The target is the transmembrane protein 256 homolog from Magnoliopsida.

Target sequence: MDPRLWHKVAALSALGLGSYGAHGFKPKNPSYKEVWHTASLYHLVHTAALLAAPITSRPNIFGGLLTTGIVTFSGTCYAVAYLEDRTYSRLAPIGGFAFIGAWASLLF

Starting antibody Fv, numbered sequentially along each chain: VH: QVQLQESGPGLVKPSQTLSLTCSFSGFSFSKGYPDIGWIRQPSGKGLEWLAHIEQIGLLLYNPSLKSRLTISKDTSKNQVSLKITSVTAADTAVYFCARDNPFGFFLDDWGQGTLVTVSS VL: DIQMTQSTSSLSASVGDRVTITCRASQDHTHELSWYQQKPGKAVKLLIYYADVLQSGVPSRFSGSGSGTDYTLTISSLQQEDFATYFCLQHSSNSVTFGQGTKLEIK

Every structure and outcome here is a computed prediction, not a laboratory measurement.

## Variant 1: light 32, 92 and 93

The starting design is the first reference. Light E32->H replaces a CDR-L1 glutamate that forms a salt bridge with target R90. Light S92->G and S93->P alter CDR-L3, where both serines graze target R86 and S93 also brushes D85 and T87.

Per the model, the trio probably enhances recognition of the target, and it becomes the reference. Light H32 has no stable contact, but G92 and P93 hydrogen-bond to target R86 through their backbones. P93 also rests against target D85, and light N94 gains a hydrogen bond to target Y32. Flexible glycine beside rigid proline may suit the loop's bound shape, though no replacement is tested alone.

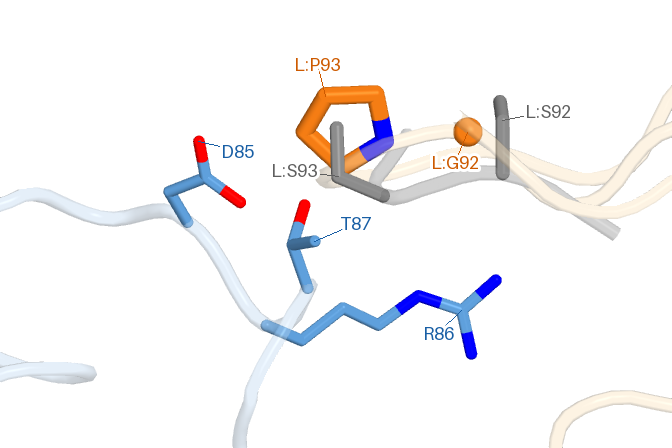
Light S92->G and S93->P near target D85, R86 and T87, with old side chains gray, new ones orange and target residues blue. Each close-up shows one of several predicted models, with close polar atoms joined by dashes; the text follows the consensus of the predictions, so the two can differ.

## Variant 2: light 91

Light H91->R replaces a CDR-L3 histidine that only skims target R86. The predicted verdict is a severely impaired binder, and the reference stays. The model cannot place this variant reliably, plausibly because a long, positive side chain crowds and repels target R86 and R90.

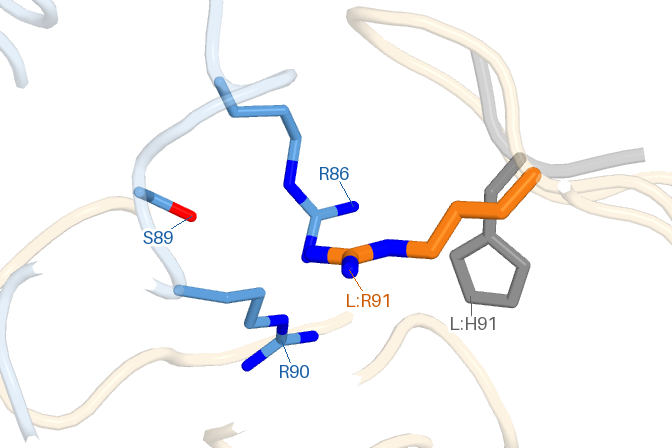
Light H91->R with target R86, S89 and R90.

## Variant 3: heavy 56 and 105, light 31

Heavy I56->L changes a CDR-H2 residue that lies against target V35 and hydrogen-bonds to T38 through its backbone. Heavy F105->I removes a CDR-H3 ring that covers target R86, T87 and R90, and light H31->D changes a residue without lasting contact.

The set is expected to weaken binding greatly and is dropped. No dependable complex emerges. Losing the flat ring, a good partner for arginines, is one possible cause.

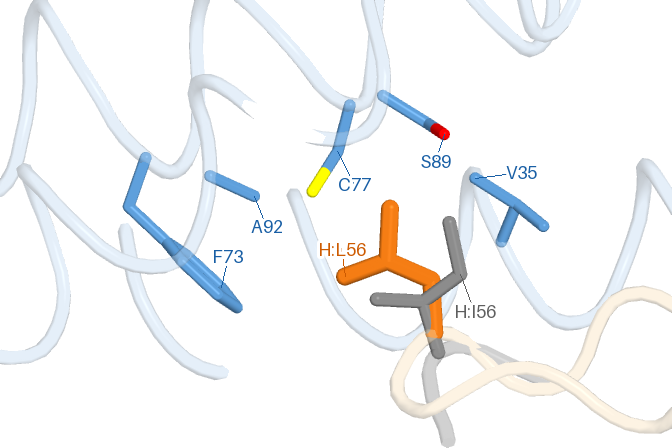
Heavy I56->L with target V35, F73, C77, S89 and A92.

## Variant 4: heavy 56 and 57, light 91

Heavy I56->L, beside target V35 and T38, joins heavy G57->N and light H91->R. The glycine grazes target S31, E34 and V35, and the histidine grazes R86.

This is a large predicted loss for binding, and is set aside. The binding mode is uncertain. Light R91 does similar damage alone, so little can be inferred about the heavy replacements.

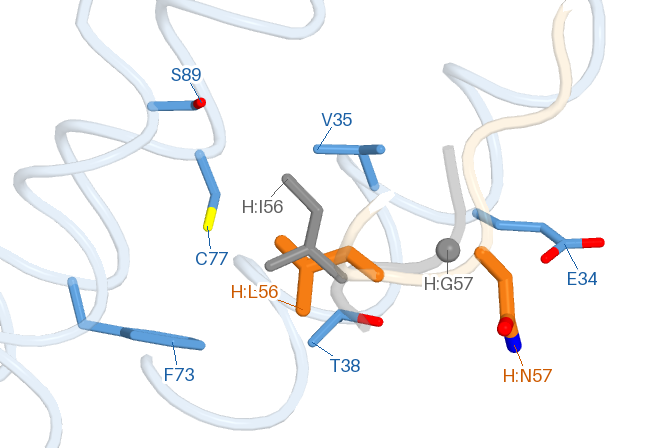
Heavy I56->L and G57->N with target E34, V35, T38, F73, C77 and S89.

## Variant 5: heavy 54, 56 and 59

Heavy E54->D shortens an acid paired with target R86, and heavy I56->L again alters the contact with V35. Heavy L59->I changes a residue that leans on target S31 and makes backbone hydrogen bonds to N29 and S31.

Per the model, these CDR-H2 replacements probably impair recognition severely, so none is kept. No convincing pose is found. Aspartate may fall short of the arginine, but its effect is not isolated.

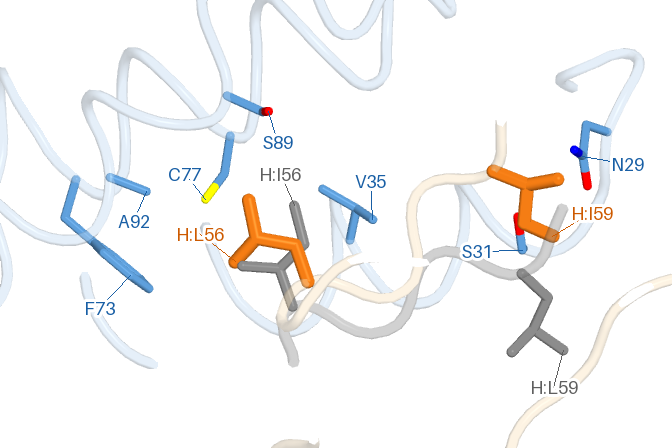
Heavy I56->L and L59->I with target N29, S31, V35, F73, C77, S89 and A92.

## Variant 6: heavy 29, 103 and 105

Heavy F29->P, F103->L and F105->M remove three rings. F29, in CDR-H1, has no steady partner, while F103 sits on target P93 and F97, and F105 on R86, T87 and R90.

The computed verdict is an impaired binder, leaving the reference in place. Heavy P29 makes no stable contact, L103 keeps only target P93, and M105 only R86. Aliphatic side chains seem to cover this surface less fully than rings do.

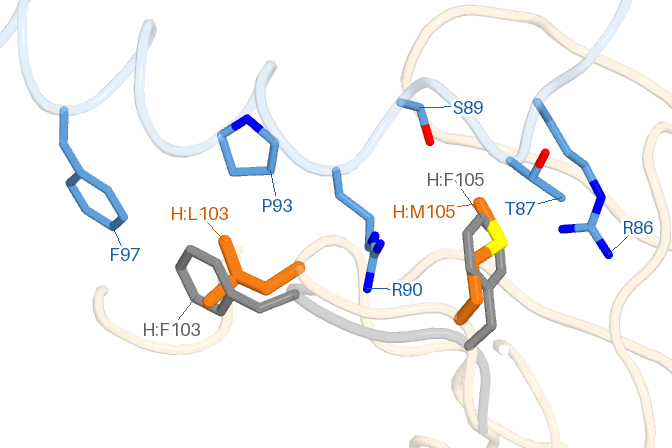
Heavy F103->L and F105->M with target R86, T87, S89, R90, P93 and F97.

## Variant 7: heavy 57

Heavy G57->I adds a side chain where glycine brushes the target helix at S31, E34 and V35. It is expected to weaken binding sharply and is discarded. The model settles on no pose. A bulky, beta-branched residue may not fit so near the helix, or may strain the CDR-H2 backbone.

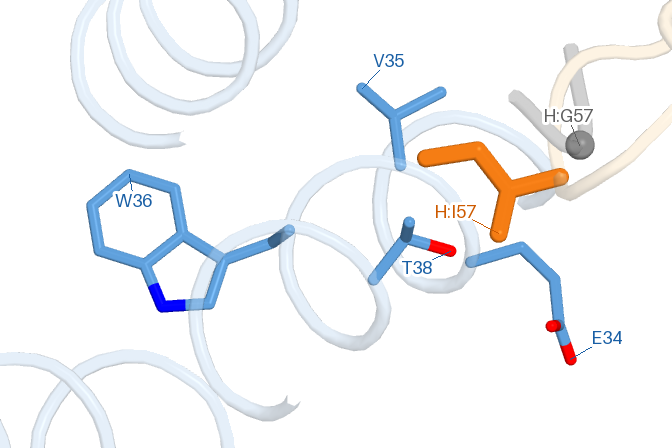
Heavy G57->I laid onto the reference pose, with target E34, V35, W36 and T38.

## Variant 8: heavy 104 and 105, light 94

Heavy G104->N alters a backbone hydrogen-bond partner of target R90, and heavy F105->S removes the ring over R86, T87 and R90. Light N94->A removes a side chain that hydrogen-bonds to target Y32 and the E84 backbone.

Together they are a major modelled loss for binding, and the reference stands. With no trustworthy pose, one can only suspect that the small side chains give up both packing and hydrogen bonds.

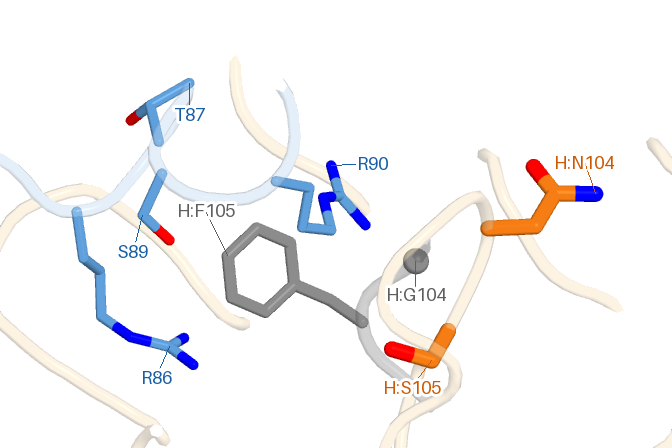
Heavy G104->N and F105->S with target R86, T87, S89 and R90.

## Variant 9: heavy 35 and 105, light 94

Heavy D35->N neutralizes a CDR-H1 salt-bridge partner of target R90. Heavy F105->T shrinks the cover over R86, T87 and R90, and light N94->S shortens the link to target Y32 and E84.

Per the model, recognition probably suffers badly, and the variant is dropped. Its placement is unresolved. Target R90 would lose both a countercharge and a ring, which may contribute.

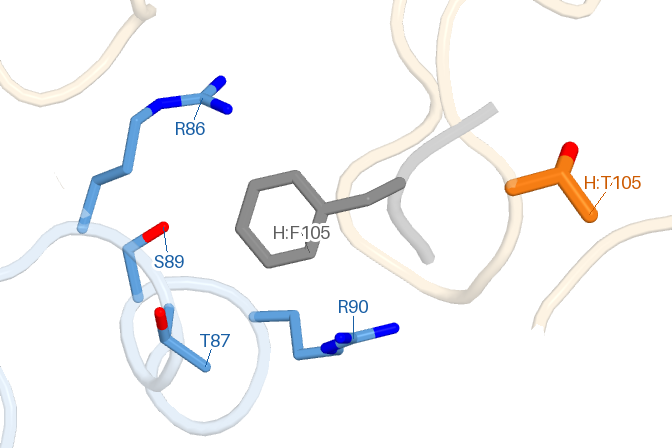
Heavy F105->T with target R86, T87, S89 and R90.

## Variant 10: heavy 54, 102 and 105

Heavy E54->D and F105->I return, changing the salt bridge to target R86 and the ring over R86, T87 and R90. Heavy P102->F enlarges a CDR-H3 residue that just reaches target R90 and P93.

The predicted verdict is a much poorer binder, which is not retained. No reliable pose results. The added ring apparently cannot offset the other changes, and may itself crowd the site.

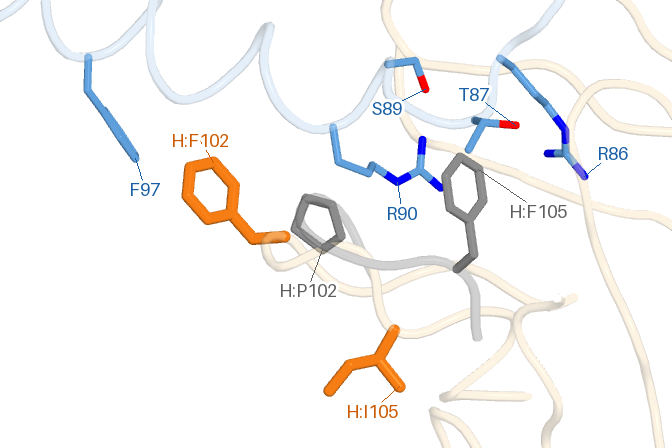
Heavy P102->F and F105->I laid onto the reference pose, with target R86, T87, S89, R90 and F97.

## Variant 11: light 31, 92 and 93

Light H31->S changes a residue with no steady contact. Light G92->Q and P93->Y replace the pair whose backbones bond to target R86, with the proline also touching D85.

The combination is expected to weaken binding drastically, so the reference holds. The model offers no credible complex. Larger residues may disrupt the CDR-L3 shape that presents those backbone groups.

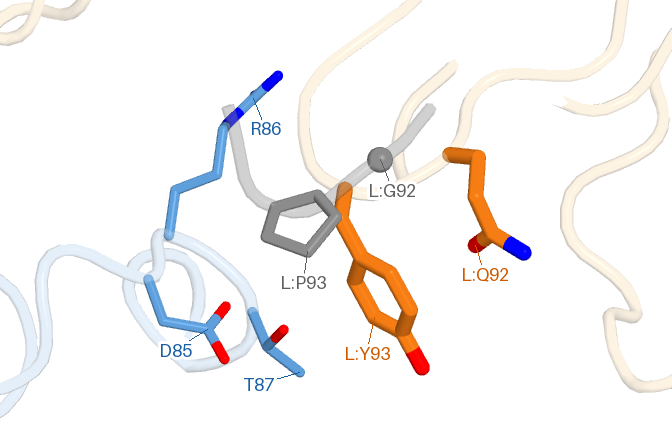
Light G92->Q and P93->Y with target D85, R86 and T87.

## Variant 12: heavy 59 and 102, light 96

Heavy L59->I changes the residue bonded to target N29 and S31. Heavy P102->L and light V96->D replace marginal contacts, with target R90 and P93 for the proline and R86 for the valine.

This set is a predicted gain for binding and becomes the reference. Heavy I59 keeps the leucine's contacts, and L102 settles against target P93 and F97. Light D96 forms a salt bridge with target R86, and light H29 gains a hydrogen bond to T87. Charge pairing and added hydrophobic contact could both help, but their shares are unknown.

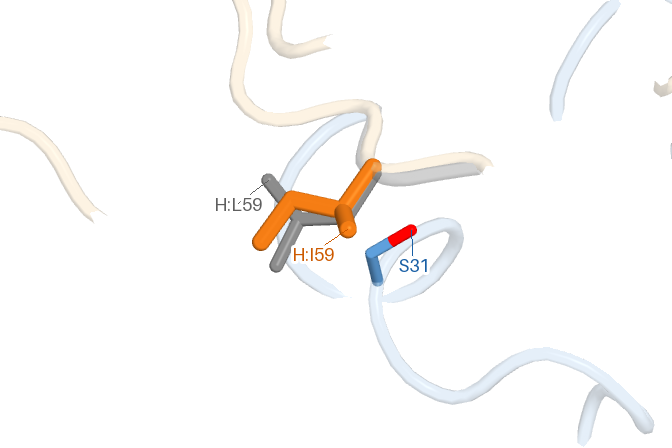
Heavy L59->I with target S31.

## Variant 13: heavy 29, 58 and 60

Heavy F29->Y adds a hydroxyl to a ring that now touches target I100. Heavy L58->D and L60->V change leucines that press on target R86, with L58 also meeting Y32.

Per the model, these replacements probably impair recognition severely, and they are left behind. The pose becomes uncertain. An acid near R86 is evidently not enough, perhaps because this spot needs nonpolar packing.

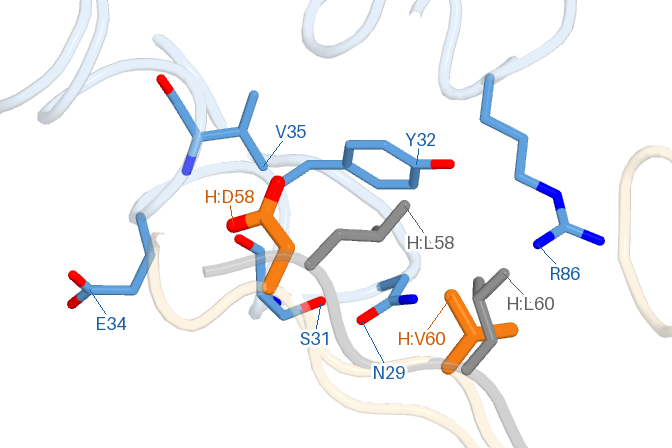
Heavy L58->D and L60->V laid onto the reference pose, with target N29, S31, Y32, E34, V35 and R86.

## Variant 14: heavy 29, 56 and 57

Heavy F29->L replaces the ring on target I100. Heavy I56->L changes a residue touching target V35 and C77 and bonded to T38, while heavy G57->N fills a position grazing S31, E34 and V35.

The computed verdict is a roughly equivalent binder, so the reference stays. Heavy L29 has no stable contact and heavy L58 loses target R86, but L56 rests on target T38 and N57 on E34. Gains and losses may cancel. Both CDR-H2 replacements are tolerated here, which cautions against blaming them for earlier losses.

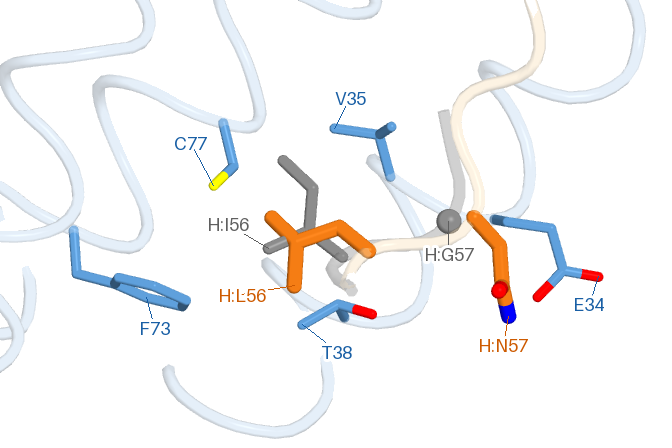
Heavy I56->L and G57->N with target E34, V35, T38, F73 and C77.

## Variant 15: heavy 58 and 105, light 94

Heavy L58->H changes the contact with target Y32 and R86, and heavy F105->W enlarges the ring over R86, T87 and R90. Light N94->F replaces the hydrogen-bond partner of target Y32 and E84.

The trio is expected to weaken binding greatly and is not kept. No pose is well supported. The new rings may overfill the interface, and phenylalanine cannot reproduce asparagine's hydrogen bonds.

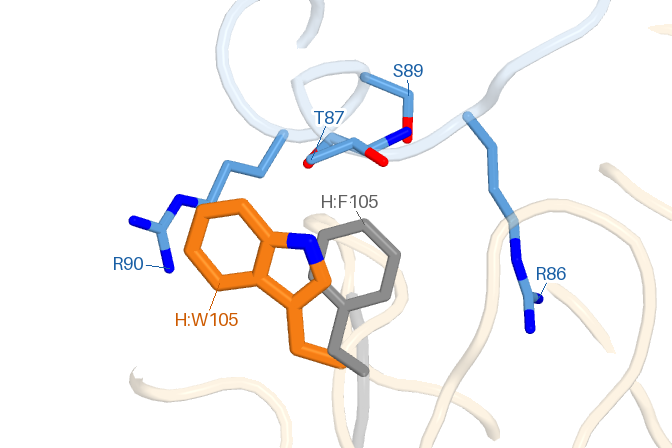
Heavy F105->W laid onto the reference pose, with target R86, T87, S89 and R90.

## Variant 16: heavy 102

Heavy L102->V shortens a side chain lying against target P93 and F97. It is a predicted gain for binding and is carried forward. Yet V102 only brushes target P93, and heavy F29 loses target I100. The contacts do not explain the gain, though valine might suit the loop's shape better.

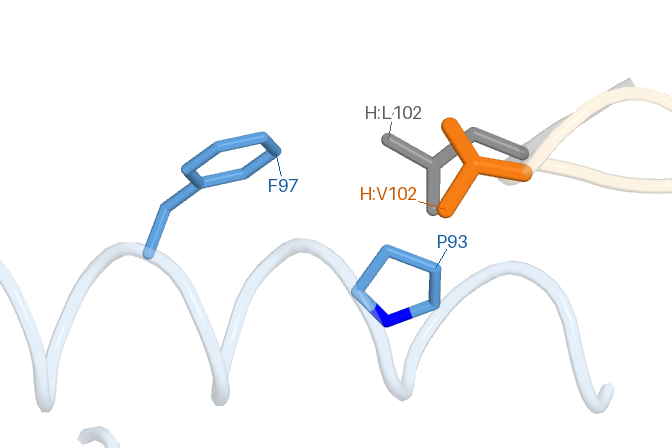
Heavy L102->V with target P93 and F97.

## The resulting design

Variant 16 is the best overall, with a confidently modelled interface and much better predicted binding than the start. It carries heavy L59->I and P102->V, and light E32->H, S92->G, S93->P and V96->D.

Final sequence: VH: QVQLQESGPGLVKPSQTLSLTCSFSGFSFSKGYPDIGWIRQPSGKGLEWLAHIEQIGLILYNPSLKSRLTISKDTSKNQVSLKITSVTAADTAVYFCARDNVFGFFLDDWGQGTLVTVSS VL: DIQMTQSTSSLSASVGDRVTITCRASQDHTHHLSWYQQKPGKAVKLLIYYADVLQSGVPSRFSGSGSGTDYTLTISSLQQEDFATYFCLQHGPNSDTFGQGTKLEIK

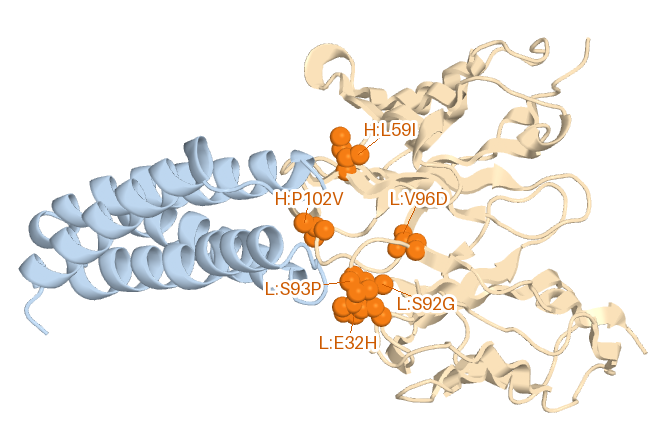
The final complex, with the target pale blue, the binder pale orange and side chains that differ from the start as orange spheres.

## What the target favors

The predictions favor surrounding the target's R86 loop. Light D96 supplies a negative charge, light G92, P93 and S95 offer backbone hydrogen bonds, and heavy L58, L60 and F105 provide nonpolar packing. Light N94 bonds to target Y32 and E84, light T30 and H32 meet T87, and light Y50 lies against R90.

On the target helices, the model favors phenylalanine at heavy 103 against P93 and F97, with a compact valine at heavy 102. Aliphatic residues suit heavy 56, by target V35 and T38, and heavy 59, by S31.

The clearest things to avoid are arginine at light 91 and isoleucine at heavy 57, each strongly disfavored alone. Every variant replacing heavy F105, E54 or L58, or light N94, is also predicted to bind worse, as is the one enlarging light G92 and P93. These replacements always come with others, so keeping those residues is prudent rather than proven necessary.